Mutating a minibinder against a fibronectin type-III domain

The target is a fibronectin type-III domain-containing protein from an Actinomycetes bacterium.

Target sequence: MWALGKYSIQTCWNPLVPVQGKTNRYRAYVYVAGTNTRVASCKGSASDIGCVVKGGGGKLSASTDYDVRVRARVQIAPRQVFWSLYTDPVRVTTAP

Starting binder sequence: SNFFRKMSDKKLRNTFDFLADHLDDQGWTAKEVKEMAKANDIKEWKRILRAFAKENGQPDSDSAVDEFLEIVFAKGLPIVIKKLEKAQQ

This is the structural model for those sequences.
Amino acid sequence: MWALGKYSIQTCWNPLVPVQGKTNRYRAYVYVAGTNTRVASCKGSASDIGCVVKGGGGKLSASTDYDVRVRARVQIAPRQVFWSLYTDPVRVTTAP
Amino acid sequence: SNFFRKMSDKKLRNTFDFLADHLDDQGWTAKEVKEMAKANDIKEWKRILRAFAKENGQPDSDSAVDEFLEIVFAKGLPIVIKKLEKAQQ
């Protein structure tokens, strides 16, 4: 994970070990650092290795610490989804 | 509870965007959400909104969920459904 600027974060992930079945989505979540307060997210397809969080409109602040966590989804049937455990948080500081 | 009624319109719209993301992530289609809203299934909506509140870091007491449900039905559903339709194209 790294800041692309004052209000945006490039997330990245290694292809996670499949949670029983096919991974069909990744979701990256951004939290106020050291908290469970979610302020932004972005998603990727099964073939993606990252997504950009667009934090404009007051979602993200400049020179601010955030924690990023990622999880993967497997969908077996309509509304039958399983989510992996969250990755350990990665601390990111947005640009000045 | 007045938590949501005190929110700015910008923060409330962001909250509706996150609710749409949550529903999409749980496998709900826009059609299913429309049907659940028309059916006025308050018990199911409360279950969904409480689960969302916990993940979104917002108050999830019975009174807070009731307040959020009122706001969602009063002005949130068009925003949520439009976001779901766009996300599922």

All structures and binding effects described here come from computer prediction, not from laboratory measurement.

Round 1. In the binder, Asp21 forms a salt bridge with target Arg27, Glu32 forms another with target Arg79, and the loop residue Gly27 lies at the fringe of target Arg73, Gln75, Arg79 and Val81. What happens when D21H, G27W and E32Y are made together? Prediction: The variant comes out far behind the starting sequence, with no reliable placement on the target. Losing acidic partners for the arginines could be responsible, as could forcing a large ring into the loop.

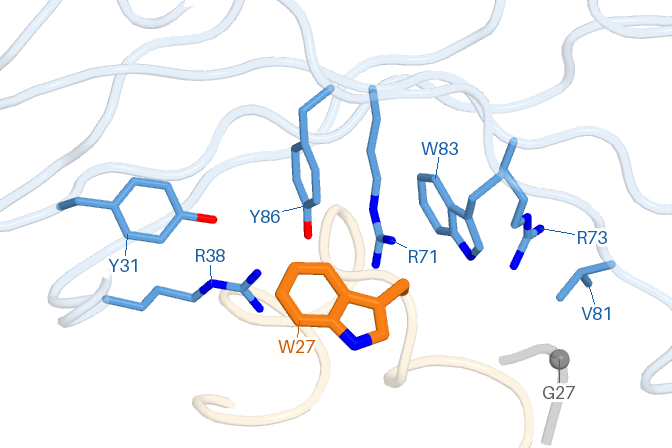
G27W, overlaid on the parent's pose near target Arg38, Arg71, Arg73 and Trp83, with the old side chain gray, the new one orange and target residues blue. Only one of the repeated predictions is pictured each time, with dashes for its possible hydrogen bonds; some don't hold up in repeat predictions, and the text doesn't count them.

Round 2. Binder Lys10, in helix 1, rests against target Gly57 and hydrogen bonds to its backbone. How does K10Q fare? Prediction: It is expected to enhance affinity, and the variant becomes the parent sequence. Gln10 keeps both interactions, while binder Asn14 gains contacts with target Gly57 and Lys59, and binder Phe18 reaches target Arg38. A backbone hydrogen bond from binder Asp25 to target Trp83 is lost. Removing a positive charge near Lys59 probably helps the helix settle against this loop.

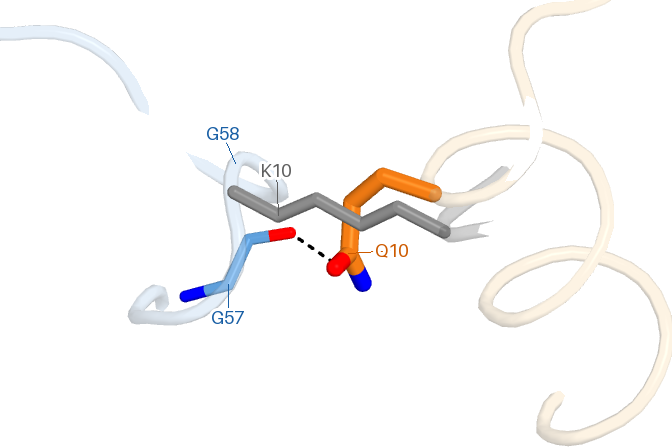
K10Q beside target Gly57 and Gly58.

Round 3. One helical turn along, binder Asn14 hydrogen bonds to the backbone of target Gly57 and leans on target Lys59. What does N14Q, the same amide on a longer stem, do? Prediction: It is predicted to weaken binding, so Asn14 stays. Gln14 only grazes the target loop, and binder Gln10 no longer sits snugly against Gly57. The shorter side chain seems to hold its amide at a more suitable distance.

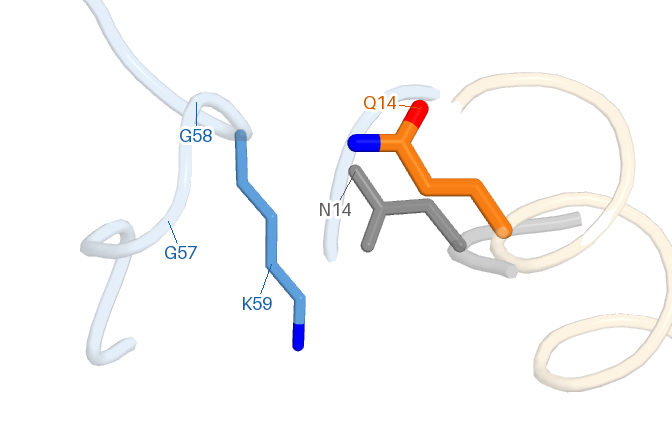
N14Q beside target Gly57, Gly58 and Lys59.

Round 4. Binder Glu55, in helix 3, forms salt bridges with target Arg38 and Arg71, plus a backbone hydrogen bond to Arg38. What follows from E55Y? Prediction: The mutation comes out behind the parent sequence and is dropped. The variant has no dependable binding position. Tyrosine can stack against arginine, but it lacks the negative charge that likely anchors this helix.

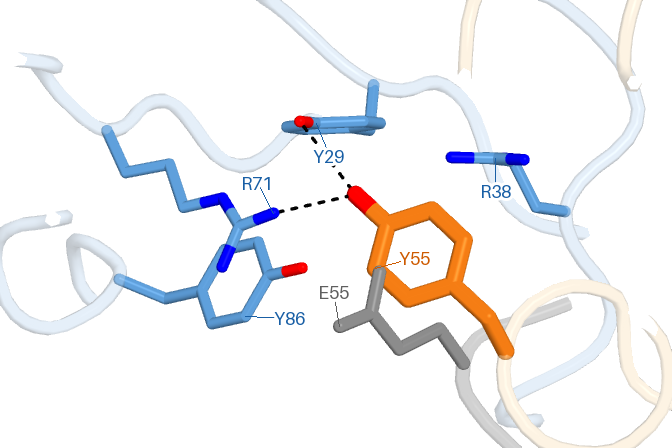
E55Y among target Tyr29, Arg38, Arg71 and Tyr86.

Round 5. Binder Asp24 pairs with target Arg25 and Lys43. Binder Asp25 pairs with target Arg25 and Arg27, hydrogen bonds to Tyr29 and rests on Trp83, while binder Glu32 pairs with target Arg79. What is the effect of combining D24Y, D25N and E32A? Prediction: Affinity is expected to fall sharply, and the set is discarded. The modelled complex is too uncertain to read. Stripping three negative charges from opposite a basic surface is a plausible cause, though their separate contributions are unknown.

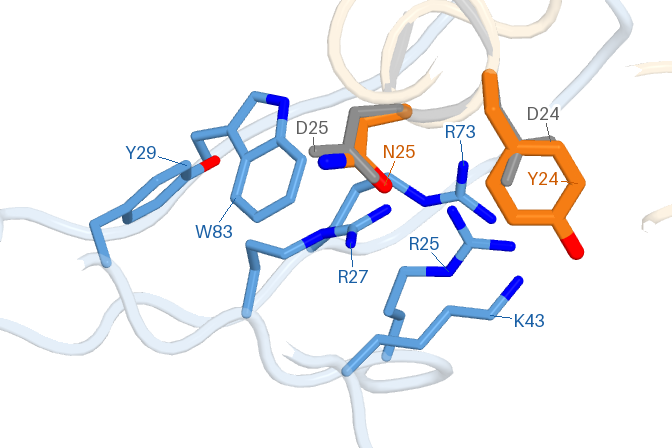
D24Y and D25N, overlaid on the parent's pose near target Arg25, Arg27, Tyr29, Lys43, Arg73 and Trp83.

Round 6. Binder Phe18 lies against target Arg38, Val39 and Ala40. Binder Asp25 holds its salt bridges, and its neighbor Gln26 just brushes target Arg79, Val81 and Trp83. Where do F18Y, D25N and Q26E leave the design? Prediction: They put it far behind the parent sequence, which is kept. No trustworthy pose emerges. The acid added at 26 may be unable to replace the one removed at 25, but the hydroxyl on binder Tyr18 could also be at fault.

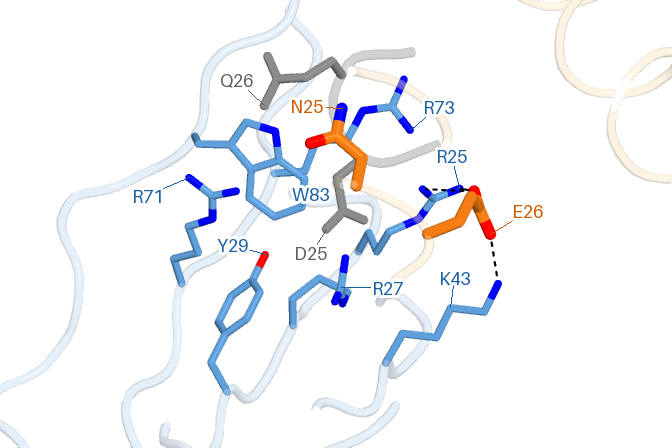
D25N and Q26E near target Arg25, Arg27, Tyr29, Arg71, Arg73 and Trp83.

Round 7. The binder's own Gly57 sits in a loop after helix 3, in faint contact with target Asn36 and Thr37. What does G57T bring? Prediction: It is predicted to weaken binding greatly and is not retained. The binder can no longer be placed with confidence. Glycine allows backbone angles and close approaches that branched threonine does not, and this loop may need either.

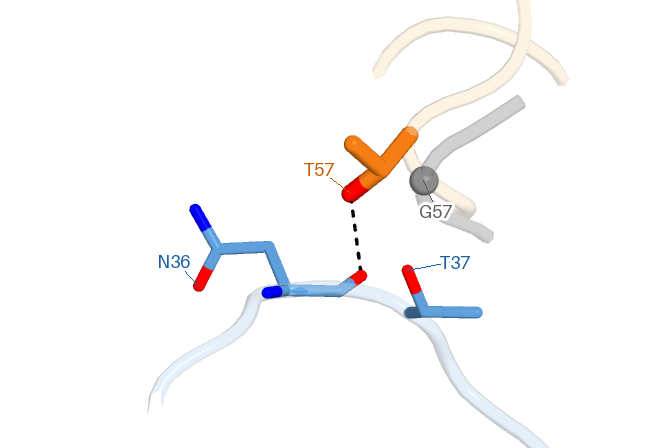
G57T beside target Asn36 and Thr37.

Round 8. Binder Gln26, at the end of helix 1, only skims target Arg79, Val81 and Trp83. How does the design respond to Q26F? Prediction: The variant falls far behind, leaving the parent sequence unchanged. Its position on the target is unresolved. Despite the hydrophobic neighbors, a rigid ring may not fit here, although the parent's light contacts do not explain so large an effect.

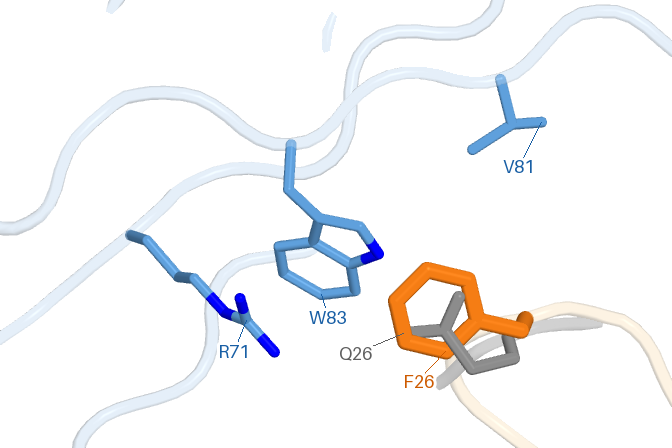
Q26F near target Arg71, Val81 and Trp83.

Round 9. Binder Phe18 covers target Arg38, Val39 and Ala40 from the middle of helix 1. What happens with F18L? Prediction: It comes out far ahead and becomes the new parent sequence. Leu18 touches the same residues, and binder Asp25 now nestles against target Arg27 as well as pairing with its charge. The contacts change little for such a gain, but a smaller, nonaromatic side chain may let the helix seat itself better.

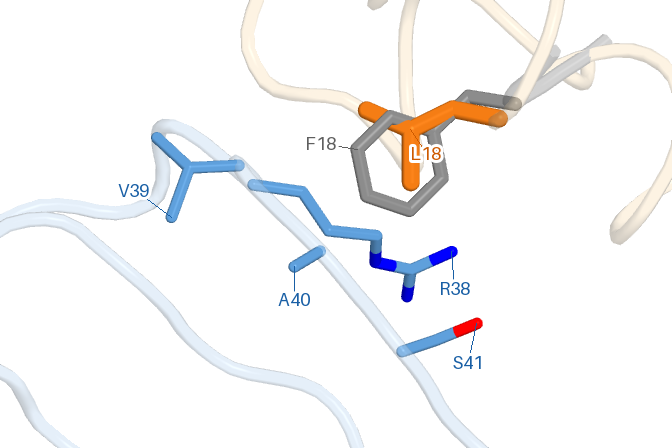
F18L against target Arg38, Val39, Ala40 and Ser41.

Round 10. Binder Asn56, at the end of helix 3, makes a backbone-to-backbone hydrogen bond with target Arg38. What is the result of N56F? Prediction: It is expected to reduce affinity greatly, so Asn56 remains. Phe56 keeps the hydrogen bond and presses against Arg38, but binder Leu18 loses its contact with that arginine. The ring may crowd this junction, showing how a new contact can come at the cost of an existing one.

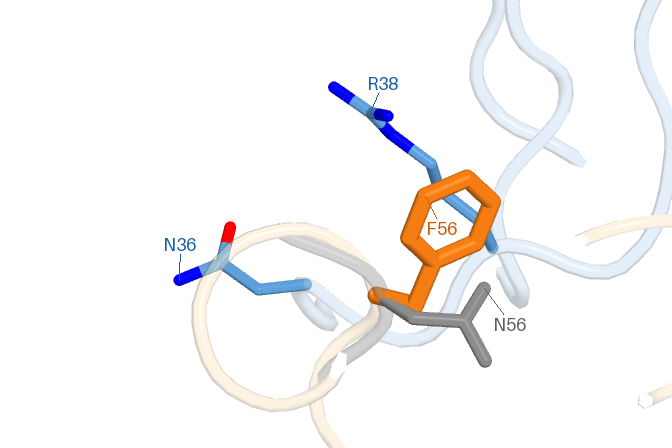
N56F beside target Asn36 and Arg38.

Round 11. Binder Leu18 fits against target Arg38, Val39 and Ala40. Does L18M make a difference? Prediction: The two come out about level, and the parent sequence keeps leucine. Met18 touches Arg38 and Val39 but not Ala40, while binder Asn56 gains contact with Arg38. This patch appears to accept either aliphatic side chain more readily than phenylalanine.

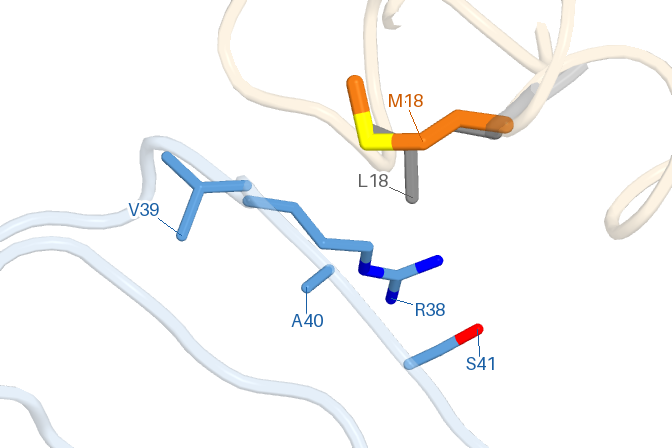
L18M against target Arg38, Val39, Ala40 and Ser41.

Round 12. Binder Asp24 now forms salt bridges with target Arg25, Arg27 and Lys43. Binder Gln26 remains peripheral, and binder Asn56 bonds to target Arg38 through its backbone. What do D24E, Q26D and N56S do together? Prediction: Binding is expected to stay much the same, and the set is not adopted. Glu24 keeps the salt bridges, Asp26 still makes little contact, and Ser56 keeps the backbone bond, though binder Asp25 loses its pairing with target Arg25. Preserving the charge at 24 and avoiding bulk at 26 and 56 may explain the tolerance, but opposing effects could also cancel.

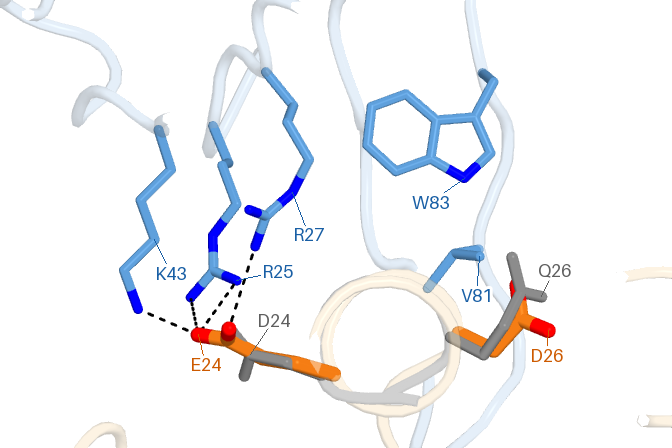
D24E and Q26D near target Arg25, Arg27, Lys43, Val81 and Trp83.

Round 13. Binder Trp28, in the loop after helix 1, lies against target Arg79. How does W28E, which offers that arginine an opposite charge, compare? Prediction: It is predicted to weaken binding and is set aside. Glu28 finds no lasting partner on the target. Binder Glu32 also loses its salt bridge with Arg79, and binder Asp24 its backbone hydrogen bond to target Arg73. The aromatic ring probably holds Arg79 in place for Glu32.

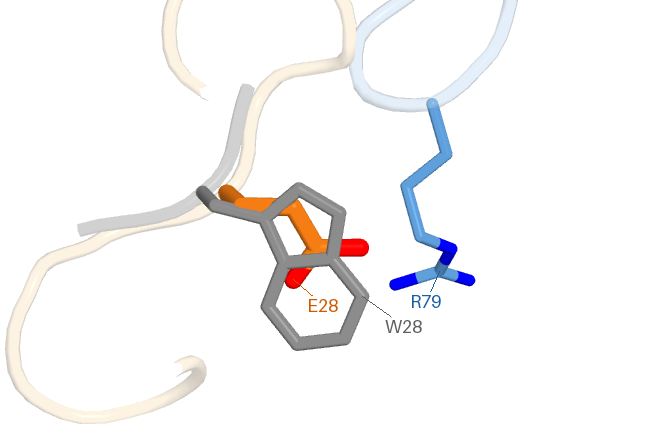
W28E beside target Arg79.

Round 14. Binder Asn14 contacts target Gly57 and Lys59, binder Asp25 pairs with target Arg25 and Arg27, and binder Glu55 pairs with target Arg38 and Arg71. What comes of N14E, D25Y and E55Q? Prediction: The combination lands far behind the parent sequence and goes no further. No credible docking is found. Earlier rounds suggest that lengthening residue 14 and neutralizing residue 55 could each cost something, and tyrosine at 25 replaces another well-connected acid with a bulky ring.

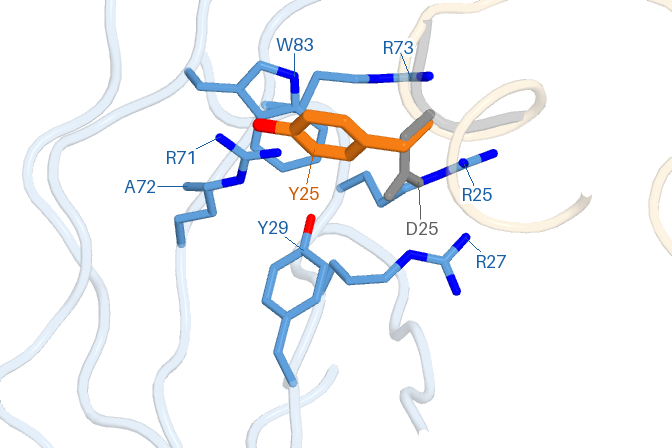
D25Y, overlaid on the parent's pose near target Arg25, Arg27, Tyr29, Arg71, Arg73 and Trp83.

Round 15. Binder Trp28 still rests on target Arg79. What about W28F? Prediction: Expected affinity is essentially unchanged, so tryptophan stays. Phe28 lies against Arg79 in the same way. Taken with the glutamate result, this suggests that an aromatic face matters here, while the larger indole ring is dispensable.

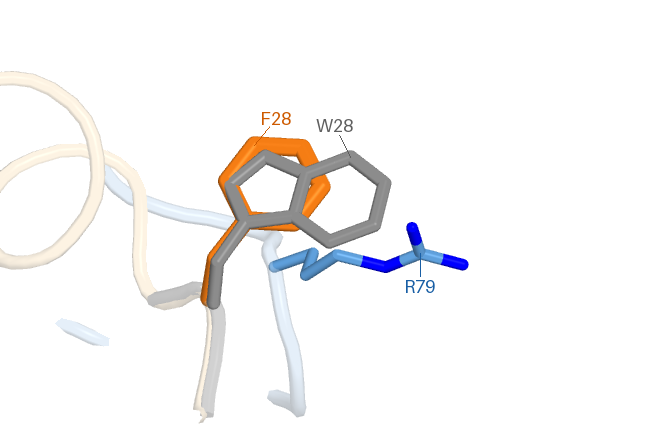
W28F beside target Arg79.

Round 16. Binder Glu44 and Ala51, in helix 3, have no persistent contact with the target, while binder Ala87, in helix 5, hydrogen bonds through its backbone to target Lys43. How do E44L, A51S and A87D fare together? Prediction: They are predicted to strengthen binding, and all are carried forward. Leu44 and Ser51 still make no steady contact, and Asp87 keeps the backbone bond. Binder Glu55 gains hydrogen bonds to target Arg38 and Tyr86, binder Asn56 settles against Arg38, and binder Lys83 no longer lies close to the like-charged target Lys59. Asp87 may suit its basic surroundings, or helix 3 may shift slightly, but no single mutation can be credited.

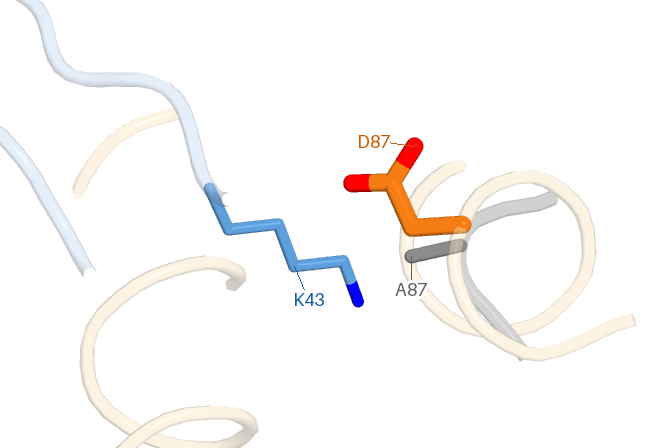
A87D beside target Lys43.

The best design carries K10Q, F18L, E44L, A51S and A87D. It comes out far ahead of the starting sequence in the prediction, with a confidently modelled interface.

Final binder sequence: SNFFRKMSDQKLRNTFDLLADHLDDQGWTAKEVKEMAKANDIKLWKRILRSFAKENGQPDSDSAVDEFLEIVFAKGLPIVIKKLEKDQQ

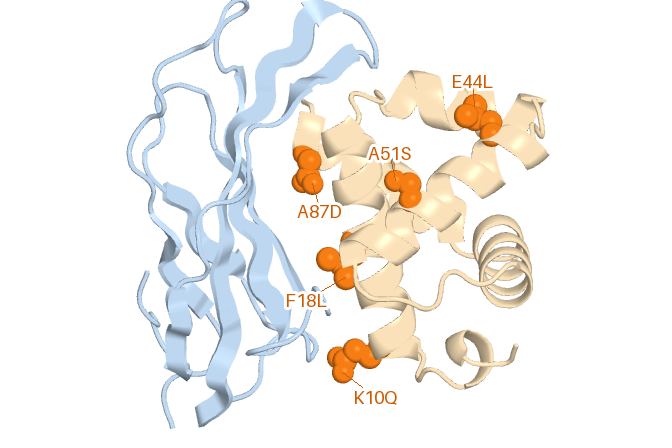
The final complex, with the target pale blue, the binder pale orange and the side chains that differ from the start as orange spheres.

For this arginine- and lysine-rich target, the predictions favor well-placed acids on the binder. Asp21, Asp24 and Asp25 face target Arg25, Arg27 and Lys43, while binder Asp17 pairs with target Lys59, Glu32 with Arg79, and Glu55 with Arg38. Of these, only Glu55 is tested alone, so the case for the others rests on their contacts and, Asp17 aside, on combined mutations.

Among the binder's uncharged positions, the predictions favor glutamine over lysine at 10 and asparagine over glutamine at 14, both facing the target's Gly57 loop. They prefer leucine or methionine at 18, over target Arg38 and Val39, and an aromatic ring at 28, against target Arg79. Binder positions 56 and 57 meet the target backbone at Arg38 and Asn36, and appear to want a small polar residue and glycine, respectively. The changes to avoid are removing the paired acids, trading the ring at 28 for a charge, and adding bulk at 26, 56 or 57.